# Side-chain substitutions in a minibinder against an EthD domain-containing protein

The target, an EthD domain-containing protein from Alphaproteobacteria: MYKIMWLLRRKPGISLEQFRHHYETTHSVLGQKYLGHLIESYVRNYDLANAEGAEPAARTSGFDCITEWVLPDEGAMDEIMRILHDPVIGKLFHEDEEHFLDRNSVTLVRCDSRDTGSGDGAETLRLFAKQT

The starting binder, 67 residues long: MKKEEILEALEAMGFFDEEHLEWAEENIDELIEDYEKYGSILAVAADLMEEFGIDNYENAIKYVENR

Structure prediction before any mutation:
Amino acid sequence: MYKIMWLLRRKPGISLEQFRHHYETTHSVLGQKYLGHLIESYVRNYDLANAEGAEPAARTSGFDCITEWVLPDEGAMDEIMRILHDPVIGKLFHEDEEHFLDRNSVTLVRCDSRDTGSGDGAETLRLFAKQT
Amino acid sequence: MKKEEILEALEAMGFFDEEHLEWAEENIDELIEDYEKYGSILAVAADLMEEFGIDNYENAIKYVENR
Repeated sequence: MYKIMWLLRRKPGISLEQFRHHYETTHSVLGQKYLGHLIESYVRNYDLANAEGAEPAARTSGFDCITEWVLPDEGAMDEIMRILHDPVIGKLFHEDEEHFLDRNSVTLVRCDSRDTGSGDGAETLRLFAKQT
Repeated sequence: MKKEEILEALEAMGFFDEEHLEWAEENIDELIEDYEKYGSILAVAADLMEEFGIDNYENAIKYVENR
């Protein structure tokens, strides 16, 4: 399992609702069409502190959305990057991003994920037992 | 979407010509499948733009964004 996080800010001058609407109706469609066969889980996580009508927060992350990809391995990430650098497909993604995304602030995090499991960490304990 | 709704939407985007729309009609079963799979006419428009080498993604995106 290989996890990627994209830390995203909305394009200056649009609302969070406009950002989310475009991402959910347009950009995620392109992502599913061209990359979905390489991605085991494609999740957009919108910061509830930034939602219209939310109670004021003392601090914010500075990002409007954290997009999560779960990939089978790094080979899938290599193939995704190859597709995104295709002259035709890459241009489509770039042009769509110009509608909703602050492209200069996009931040990629390649995760070293450590999971203790649900509830009492039962999955982590099973993994340690197997290693013995 | 049904055949007629897909063809009307592609025509309404304003940059597909008669040859493009004839191809869409000839391949409509595949286009309906793509629409149902991805839930957006943008995925269908992308199929035509790829087939014909059309570079007009901005107007396809604007059509979808305004719907």

The site lay on two helical stretches of the target. One offered Thr26, Val29, Leu30, Gln32, Lys33 and Tyr34, and the other Val88, Lys91, Leu92, Glu95, Asp96 and His99. All structures and outcomes were computed rather than measured, with changes in binding reflecting how a structure predictor rated each interface.

Each design altered the parent sequence, meaning the best binder so far, and was compared with it. Substituted residues always belonged to the binder.

## Design 1: tyrosine in place of Ala43, leucine in place of Glu58, serine in place of Lys62

Ala43, in helix 3, grazed target Val29 and Lys33. In helix 4, Glu58 hydrogen-bonded to target His99, which Lys62 only brushed. The modelled interface deteriorated, and no reliable binding arrangement emerged. Crowding by tyrosine or loss of the hydrogen bond could have been responsible.

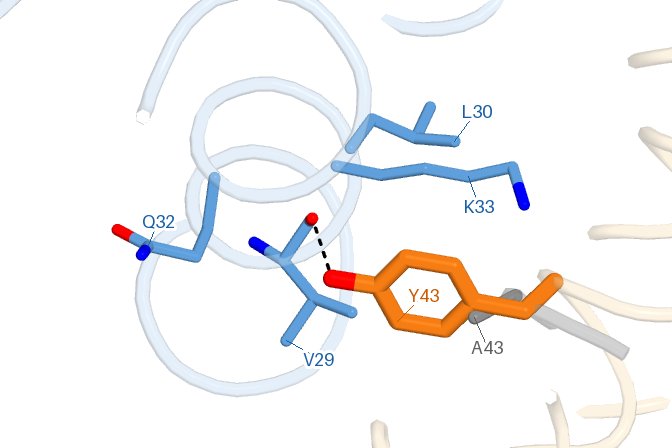
Tyrosine (orange) in place of Ala43 (gray), with target Val29, Leu30, Gln32 and Lys33 (blue). Here and below, any dashes link polar atoms that lie close in one sampled model; the text counts only contacts that most of the models share.

## Design 2: tryptophan in place of Ser40, histidine in place of Tyr57, serine in place of Ile61

The loop residue Ser40 rested on target Val29. In helix 4, Tyr57 lay against target Leu92, and Ile61 against Asp96 and His99. Together the substitutions made the modelled interface deteriorate, leaving the binder's position uncertain. Added bulk in the loop and reduced packing from the helix were both plausible causes.

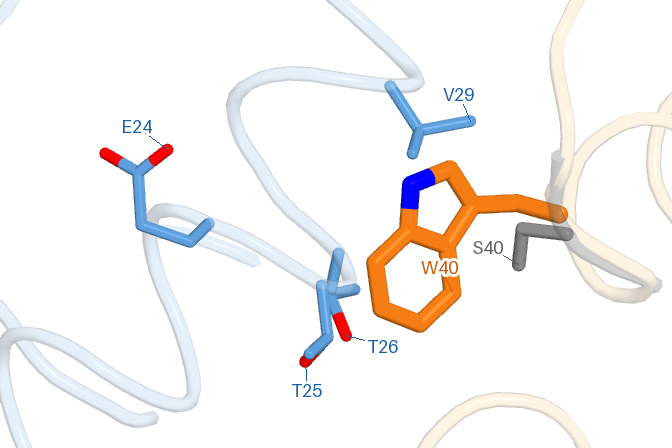
Tryptophan in place of Ser40, overlaid on the parent's pose, with target Glu24, Thr25, Thr26 and Val29.

## Design 3: tyrosine in place of Ala43, tryptophan in place of Asp55, arginine in place of Ile61

Ala43 lightly touched target Val29 and Lys33, and Ile61 met target Asp96 and His99. Asp55, in a loop, formed a salt bridge with target Lys91 but sat near the like-charged Glu95. The modelled interface deteriorated, with no dependable placement. Three larger side chains may have been too much to accommodate.

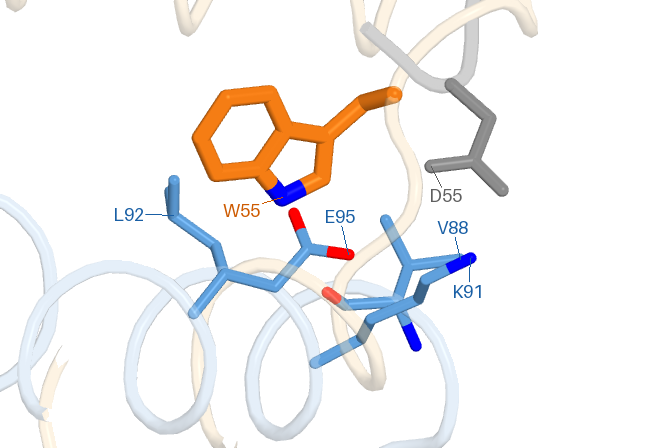
Tryptophan in place of Asp55, overlaid on the parent's pose, with target Val88, Lys91, Leu92 and Glu95.

## Design 4: glutamate in place of Tyr57

Tyr57 covered target Leu92. This single substitution caused the modelled interface to deteriorate, and the binder could not be placed with confidence. A carboxylate was probably a poor partner for leucine, particularly near the target's acidic Glu95 and Asp96.

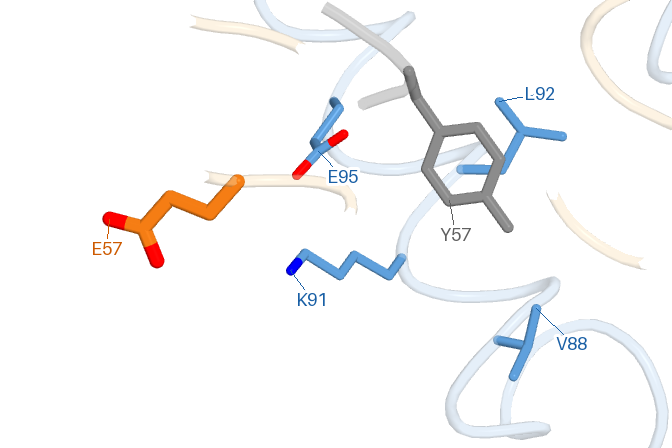
Glutamate in place of Tyr57, overlaid on the parent's pose, with target Val88, Lys91, Leu92 and Glu95.

## Design 5: arginine in place of Tyr57

Here the ring against target Leu92 gave way to a positive side chain. The modelled interface deteriorated and again lacked a trustworthy arrangement. Since neither charge served, the position appeared to prefer tyrosine's broad, uncharged surface.

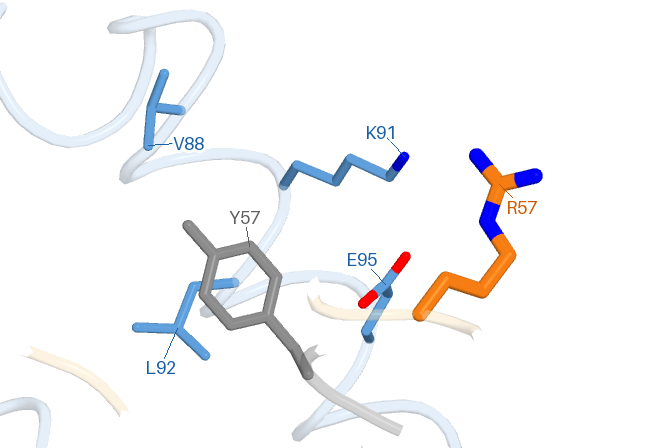
Arginine in place of Tyr57, overlaid on the parent's pose, with target Val88, Lys91, Leu92 and Glu95.

## Design 6: leucine in place of Asp55, tyrosine in place of Val64, histidine in place of Glu65

Asp55 paired with target Lys91. In helix 4, Val64 skimmed target Thr25 and Thr26, while Glu65 hydrogen-bonded to target His99. The combination made the modelled interface deteriorate. With no credible complex to inspect, the loss of polar partners could not be separated from possible crowding.

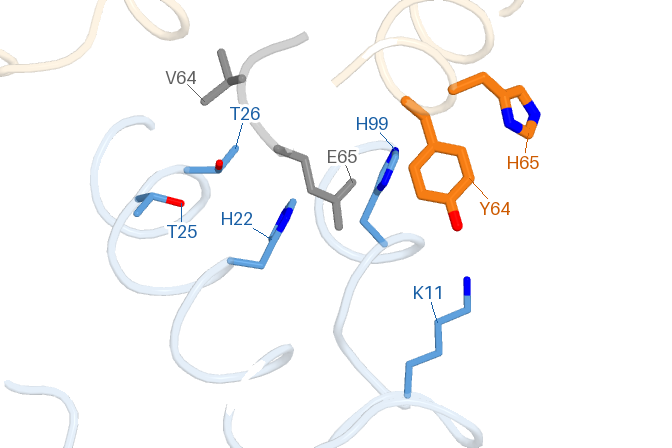
Tyrosine in place of Val64 and histidine in place of Glu65, overlaid on the parent's pose, with target Lys11, His22, Thr25, Thr26 and His99.

## Design 7: leucine in place of Asp47

Asp47, in helix 3, made a salt bridge with target Lys33. The modelled interface deteriorated, and the binder's placement became unreliable. Leucine is similar in size to aspartate but cannot pair with lysine's charge, suggesting that the bridge mattered.

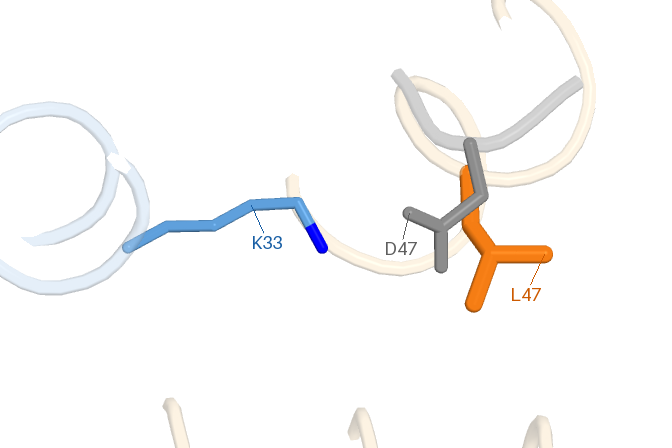
Leucine in place of Asp47, with target Lys33.

## Design 8: isoleucine in place of Leu42

Leu42, in helix 3, nestled against target Thr26 and Leu30. The modelled interface held roughly level. Isoleucine contacted target Val29 instead, while binder Tyr57 reached target Leu30 and Asp96. One set of packing contacts seemingly compensated for another, and the parent sequence was retained.

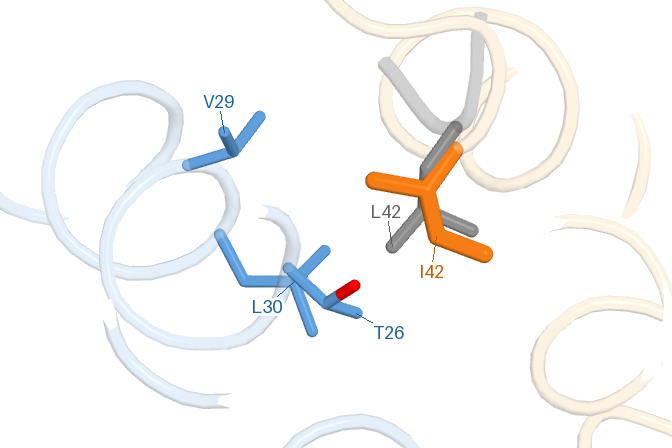
Isoleucine in place of Leu42, with target Thr26, Val29 and Leu30.

## Design 9: aspartate in place of Leu42, aspartate in place of Glu50, leucine in place of Ile61

Leu42 contacted target Thr26 and Leu30, and Ile61 target Asp96 and His99. Glu50, in helix 3, lay against target Tyr34 and hydrogen-bonded to it. The modelled interface deteriorated, yielding no convincing complex. A charge beside Leu30 or a shorter reach toward Tyr34 might have contributed.

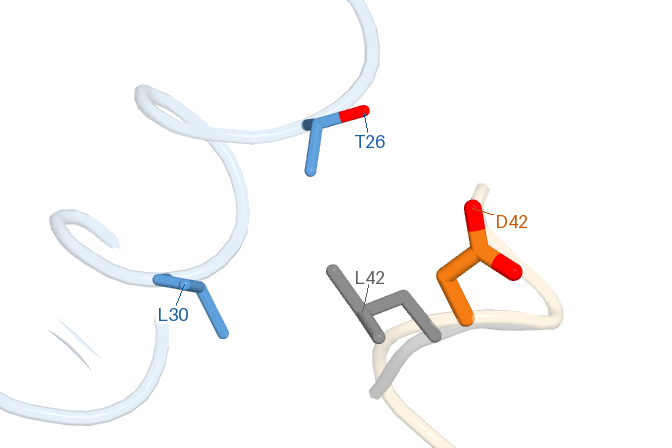
Aspartate in place of Leu42, overlaid on the parent's pose, with target Thr26 and Leu30.

## Design 10: phenylalanine in place of Glu50

Glu50 supplied both packing and a hydrogen bond to target Tyr34. With phenylalanine, the modelled interface deteriorated and the binding arrangement was uncertain. Aromatic rings can pack well together, but this one evidently did not make up for the missing hydrogen-bond acceptor.

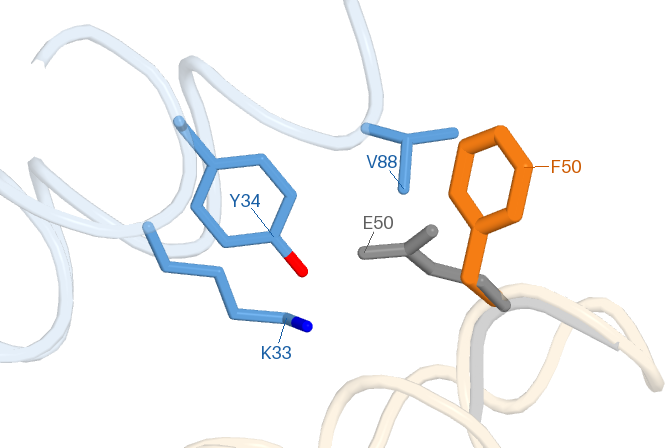
Phenylalanine in place of Glu50, with target Lys33, Tyr34 and Val88.

## Design 11: phenylalanine in place of Leu48

Leu48, in helix 3, had no persistent contact with the target. The modelled interface improved greatly, and this design became the parent sequence.

Phenylalanine made no steady contact either, but its neighbours did: binder Ala46 now met target Tyr34, Met49 met target Leu92, and Ile54 met target Lys91. Binder Asp55 lost both its bridge to Lys91 and its unfavourable proximity to Glu95, and Glu58 stopped packing against target His99. The larger side chain may have adjusted the binder's internal packing, presenting helix 3 and the following loop more effectively.

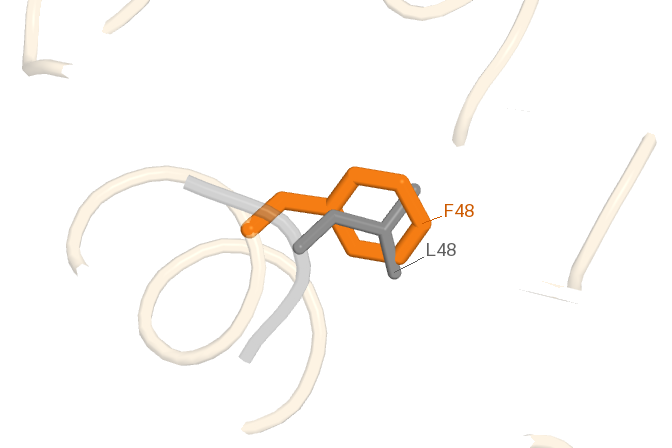
Phenylalanine in place of Leu48, with no target residue near enough to be drawn.

## Design 12: methionine in place of Leu42, glycine in place of Ala43, methionine in place of Glu50

In the new parent sequence, Leu42 touched target Thr26 and Leu30, Ala43 made a backbone hydrogen bond with target Lys33, and Glu50 hydrogen-bonded to target Tyr34. The modelled interface deteriorated sharply, leaving no reliable placement. Glycine could have loosened the helix, and methionine could not reproduce glutamate's hydrogen bond.

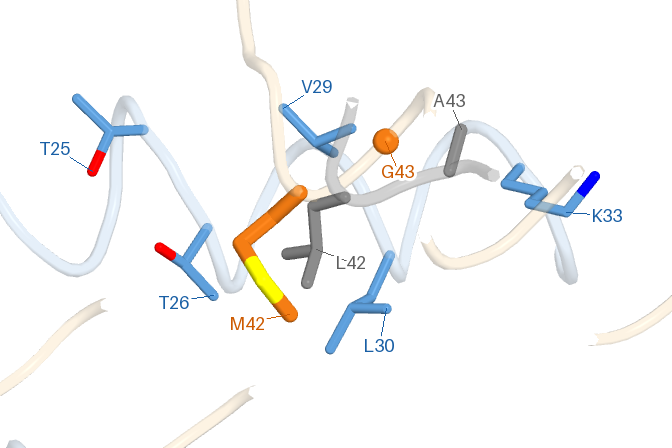
Methionine in place of Leu42 and glycine in place of Ala43, with target Thr25, Thr26, Val29, Leu30 and Lys33.

## Design 13: serine in place of Asp34, glutamate in place of Leu42, alanine in place of Glu58

Asp34, in helix 2, formed a salt bridge with target Lys33. Leu42 rested on target Thr26 and Leu30, and Glu58 scarcely reached target His99. A large deterioration of the modelled interface followed, without a dependable complex. Removing a bridge and charging a hydrophobic contact were both possible explanations.

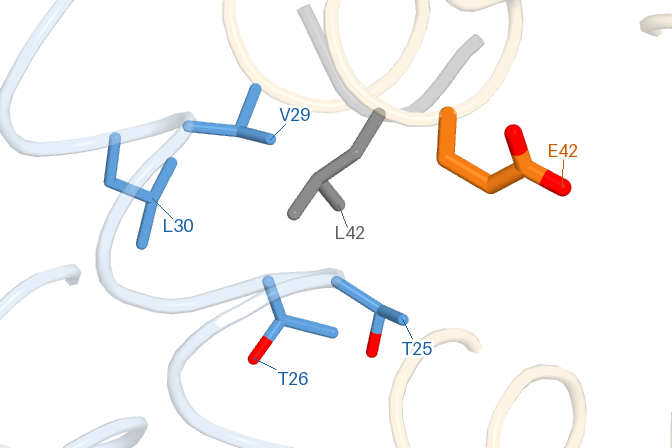
Glutamate in place of Leu42, overlaid on the parent's pose, with target Thr25, Thr26, Val29 and Leu30.

## Design 14: aspartate in place of Phe16, phenylalanine in place of Ala46, valine in place of Ile54

The loop residue Phe16 made no steady target contact. Ala46, in helix 3, touched target Lys33 and Tyr34, while Ile54, in the following loop, lay against target Lys91, Leu92 and Glu95. The modelled interface improved, and all three substitutions entered the parent sequence.

Phe46 kept alanine's partners, reached target Leu30 and made a backbone hydrogen bond with Tyr34. Val54 preserved isoleucine's contacts, Asp16 stayed clear of the target, and binder Glu50 gained target Val88. Binder Leu42 lost target Leu30, Ala43 lost its backbone hydrogen bond, and Ile61 left target His22. The new ring plausibly filled space between Leu30 and Tyr34, although no design isolated its contribution.

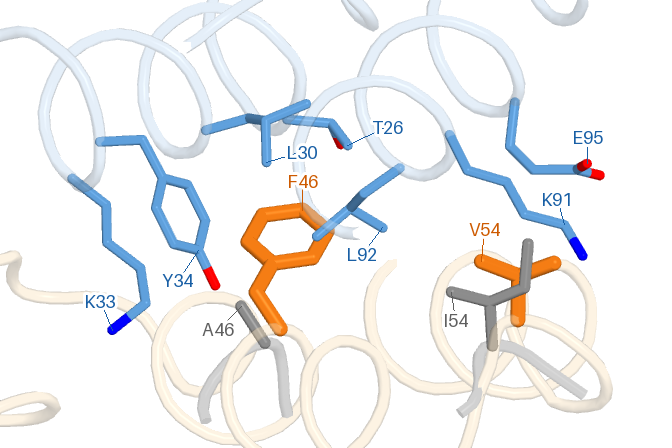
Phenylalanine in place of Ala46 and valine in place of Ile54, with target Thr26, Leu30, Lys33, Tyr34, Lys91, Leu92 and Glu95.

## Design 15: leucine in place of Asp34

Binder Asp34 still paired with target Lys33. On its removal, the modelled interface deteriorated severely. Leucine merely grazed the lysine. Together with Design 7, this suggested that Lys33 was best served by both of its acidic partners.

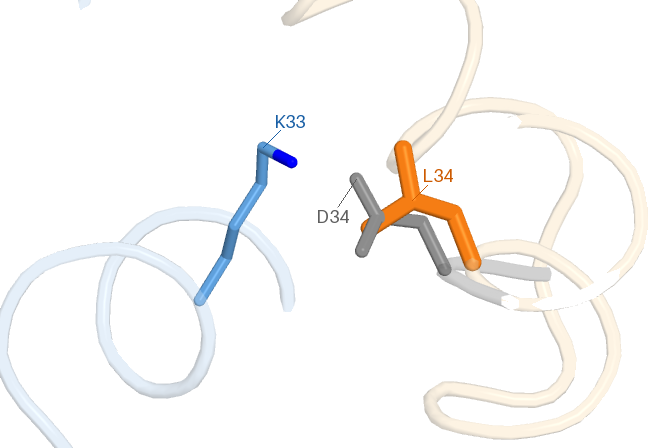
Leucine in place of Asp34, with target Lys33.

## Design 16: aspartate in place of Glu50

Glu50 hydrogen-bonded to target Tyr34 and packed against both it and Val88. The modelled interface deteriorated. Aspartate still touched Tyr34 but lost the hydrogen bond and the Val88 contact. Charge alone was apparently insufficient, with glutamate's extra methylene providing the necessary reach.

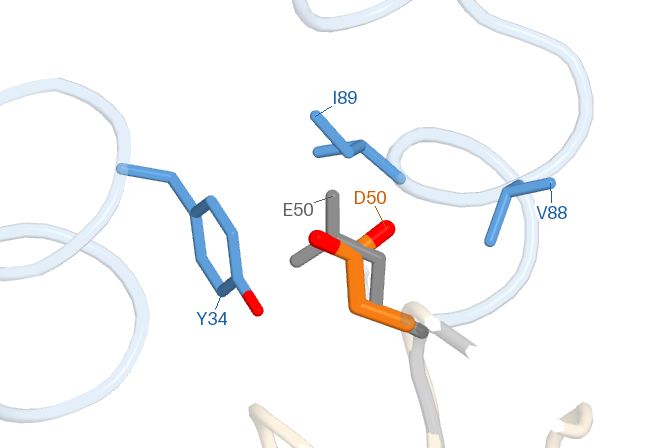
Aspartate in place of Glu50, with target Tyr34, Val88 and Ile89.

## Design 17: glutamate in place of Asp34, tyrosine in place of Phe46, methionine in place of Glu50

Asp34 bridged to target Lys33, Phe46 lay against target Leu30, Lys33 and Tyr34, and Glu50 engaged target Tyr34 and Val88. The modelled interface deteriorated markedly.

Yet Glu34 kept the bridge, Tyr46 added target Leu92, Met50 added target Ile89, and binder Glu58 hydrogen-bonded to target His99. The side-chain hydrogen bond from position 50 to Tyr34 was gone, which fitted the other results there, but a costly hydroxyl at 46 or a longer acid at 34 could not be excluded.

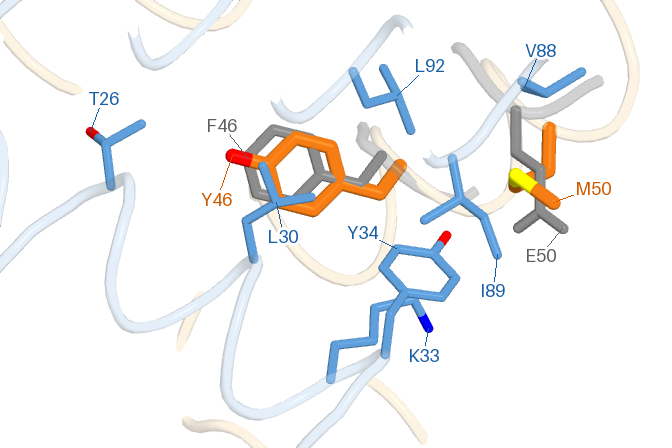
Tyrosine in place of Phe46 and methionine in place of Glu50, with target Thr26, Leu30, Lys33, Tyr34, Val88, Ile89 and Leu92.

## Design 18: arginine in place of Met49

Met49, in helix 3, lay against target Leu92. The modelled interface deteriorated greatly. Arginine kept that contact and formed a salt bridge with target Glu95, and binder Ile61 regained target His22. However, binder Val54 lost Leu92 and Tyr57 lost Glu95. The bulky, charged group probably disturbed neighbouring packing by more than its bridge could repay.

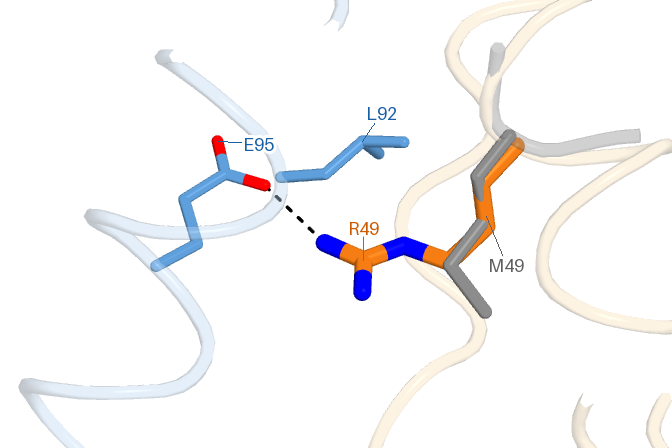
Arginine in place of Met49, with target Leu92 and Glu95.

## The resulting binder

Design 14 was the best overall, carrying aspartate in place of Phe16, phenylalanine in place of Ala46 and of Leu48, and valine in place of Ile54. Its interface was confidently predicted and greatly improved over the starting model.

Its sequence: MKKEEILEALEAMGFDDEEHLEWAEENIDELIEDYEKYGSILAVAFDFMEEFGVDNYENAIKYVENR

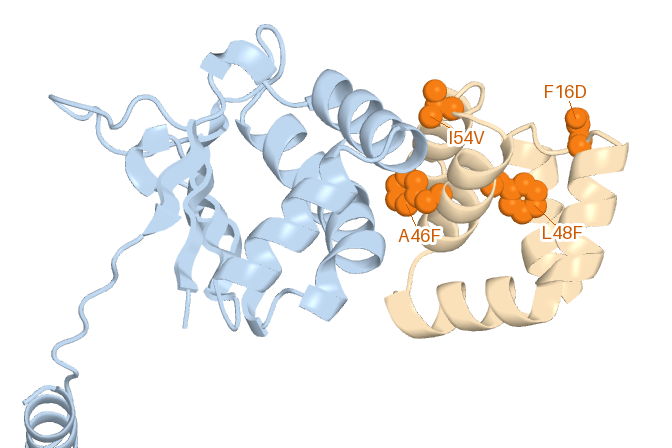
The final complex, with the target pale blue, the binder pale orange and the side chains changed from the start as orange spheres.

## What the predictions favored at this site

The predictions favored acids at binder positions 34 and 47 to pair with target Lys33, and glutamate at 50, long enough to hydrogen-bond to target Tyr34 while touching Val88.

Around these polar contacts, they favored uncharged packing. Binder Met49 and Val54 covered target Leu92, and Phe46 lay against target Leu30, Lys33 and Tyr34, though the support for positions 46 and 54 came from a combined substitution. Tyr57 ended against target Glu95, Asp96 and His99, hydrogen-bonding to Asp96. Position 42 accepted leucine or isoleucine, and binder Tyr38 and Ser40 completed the contact with target Gln32, Lys33 and Val29. Phenylalanine at 48 brought the largest predicted gain without steadily touching the target.

The predictions disfavored replacing either partner of Lys33 with leucine, shortening Glu50 or making it hydrophobic, and placing arginine at 49 or either charge at 57. Additional contacts, even a salt bridge, did not ensure a better modelled interface when existing ones were lost.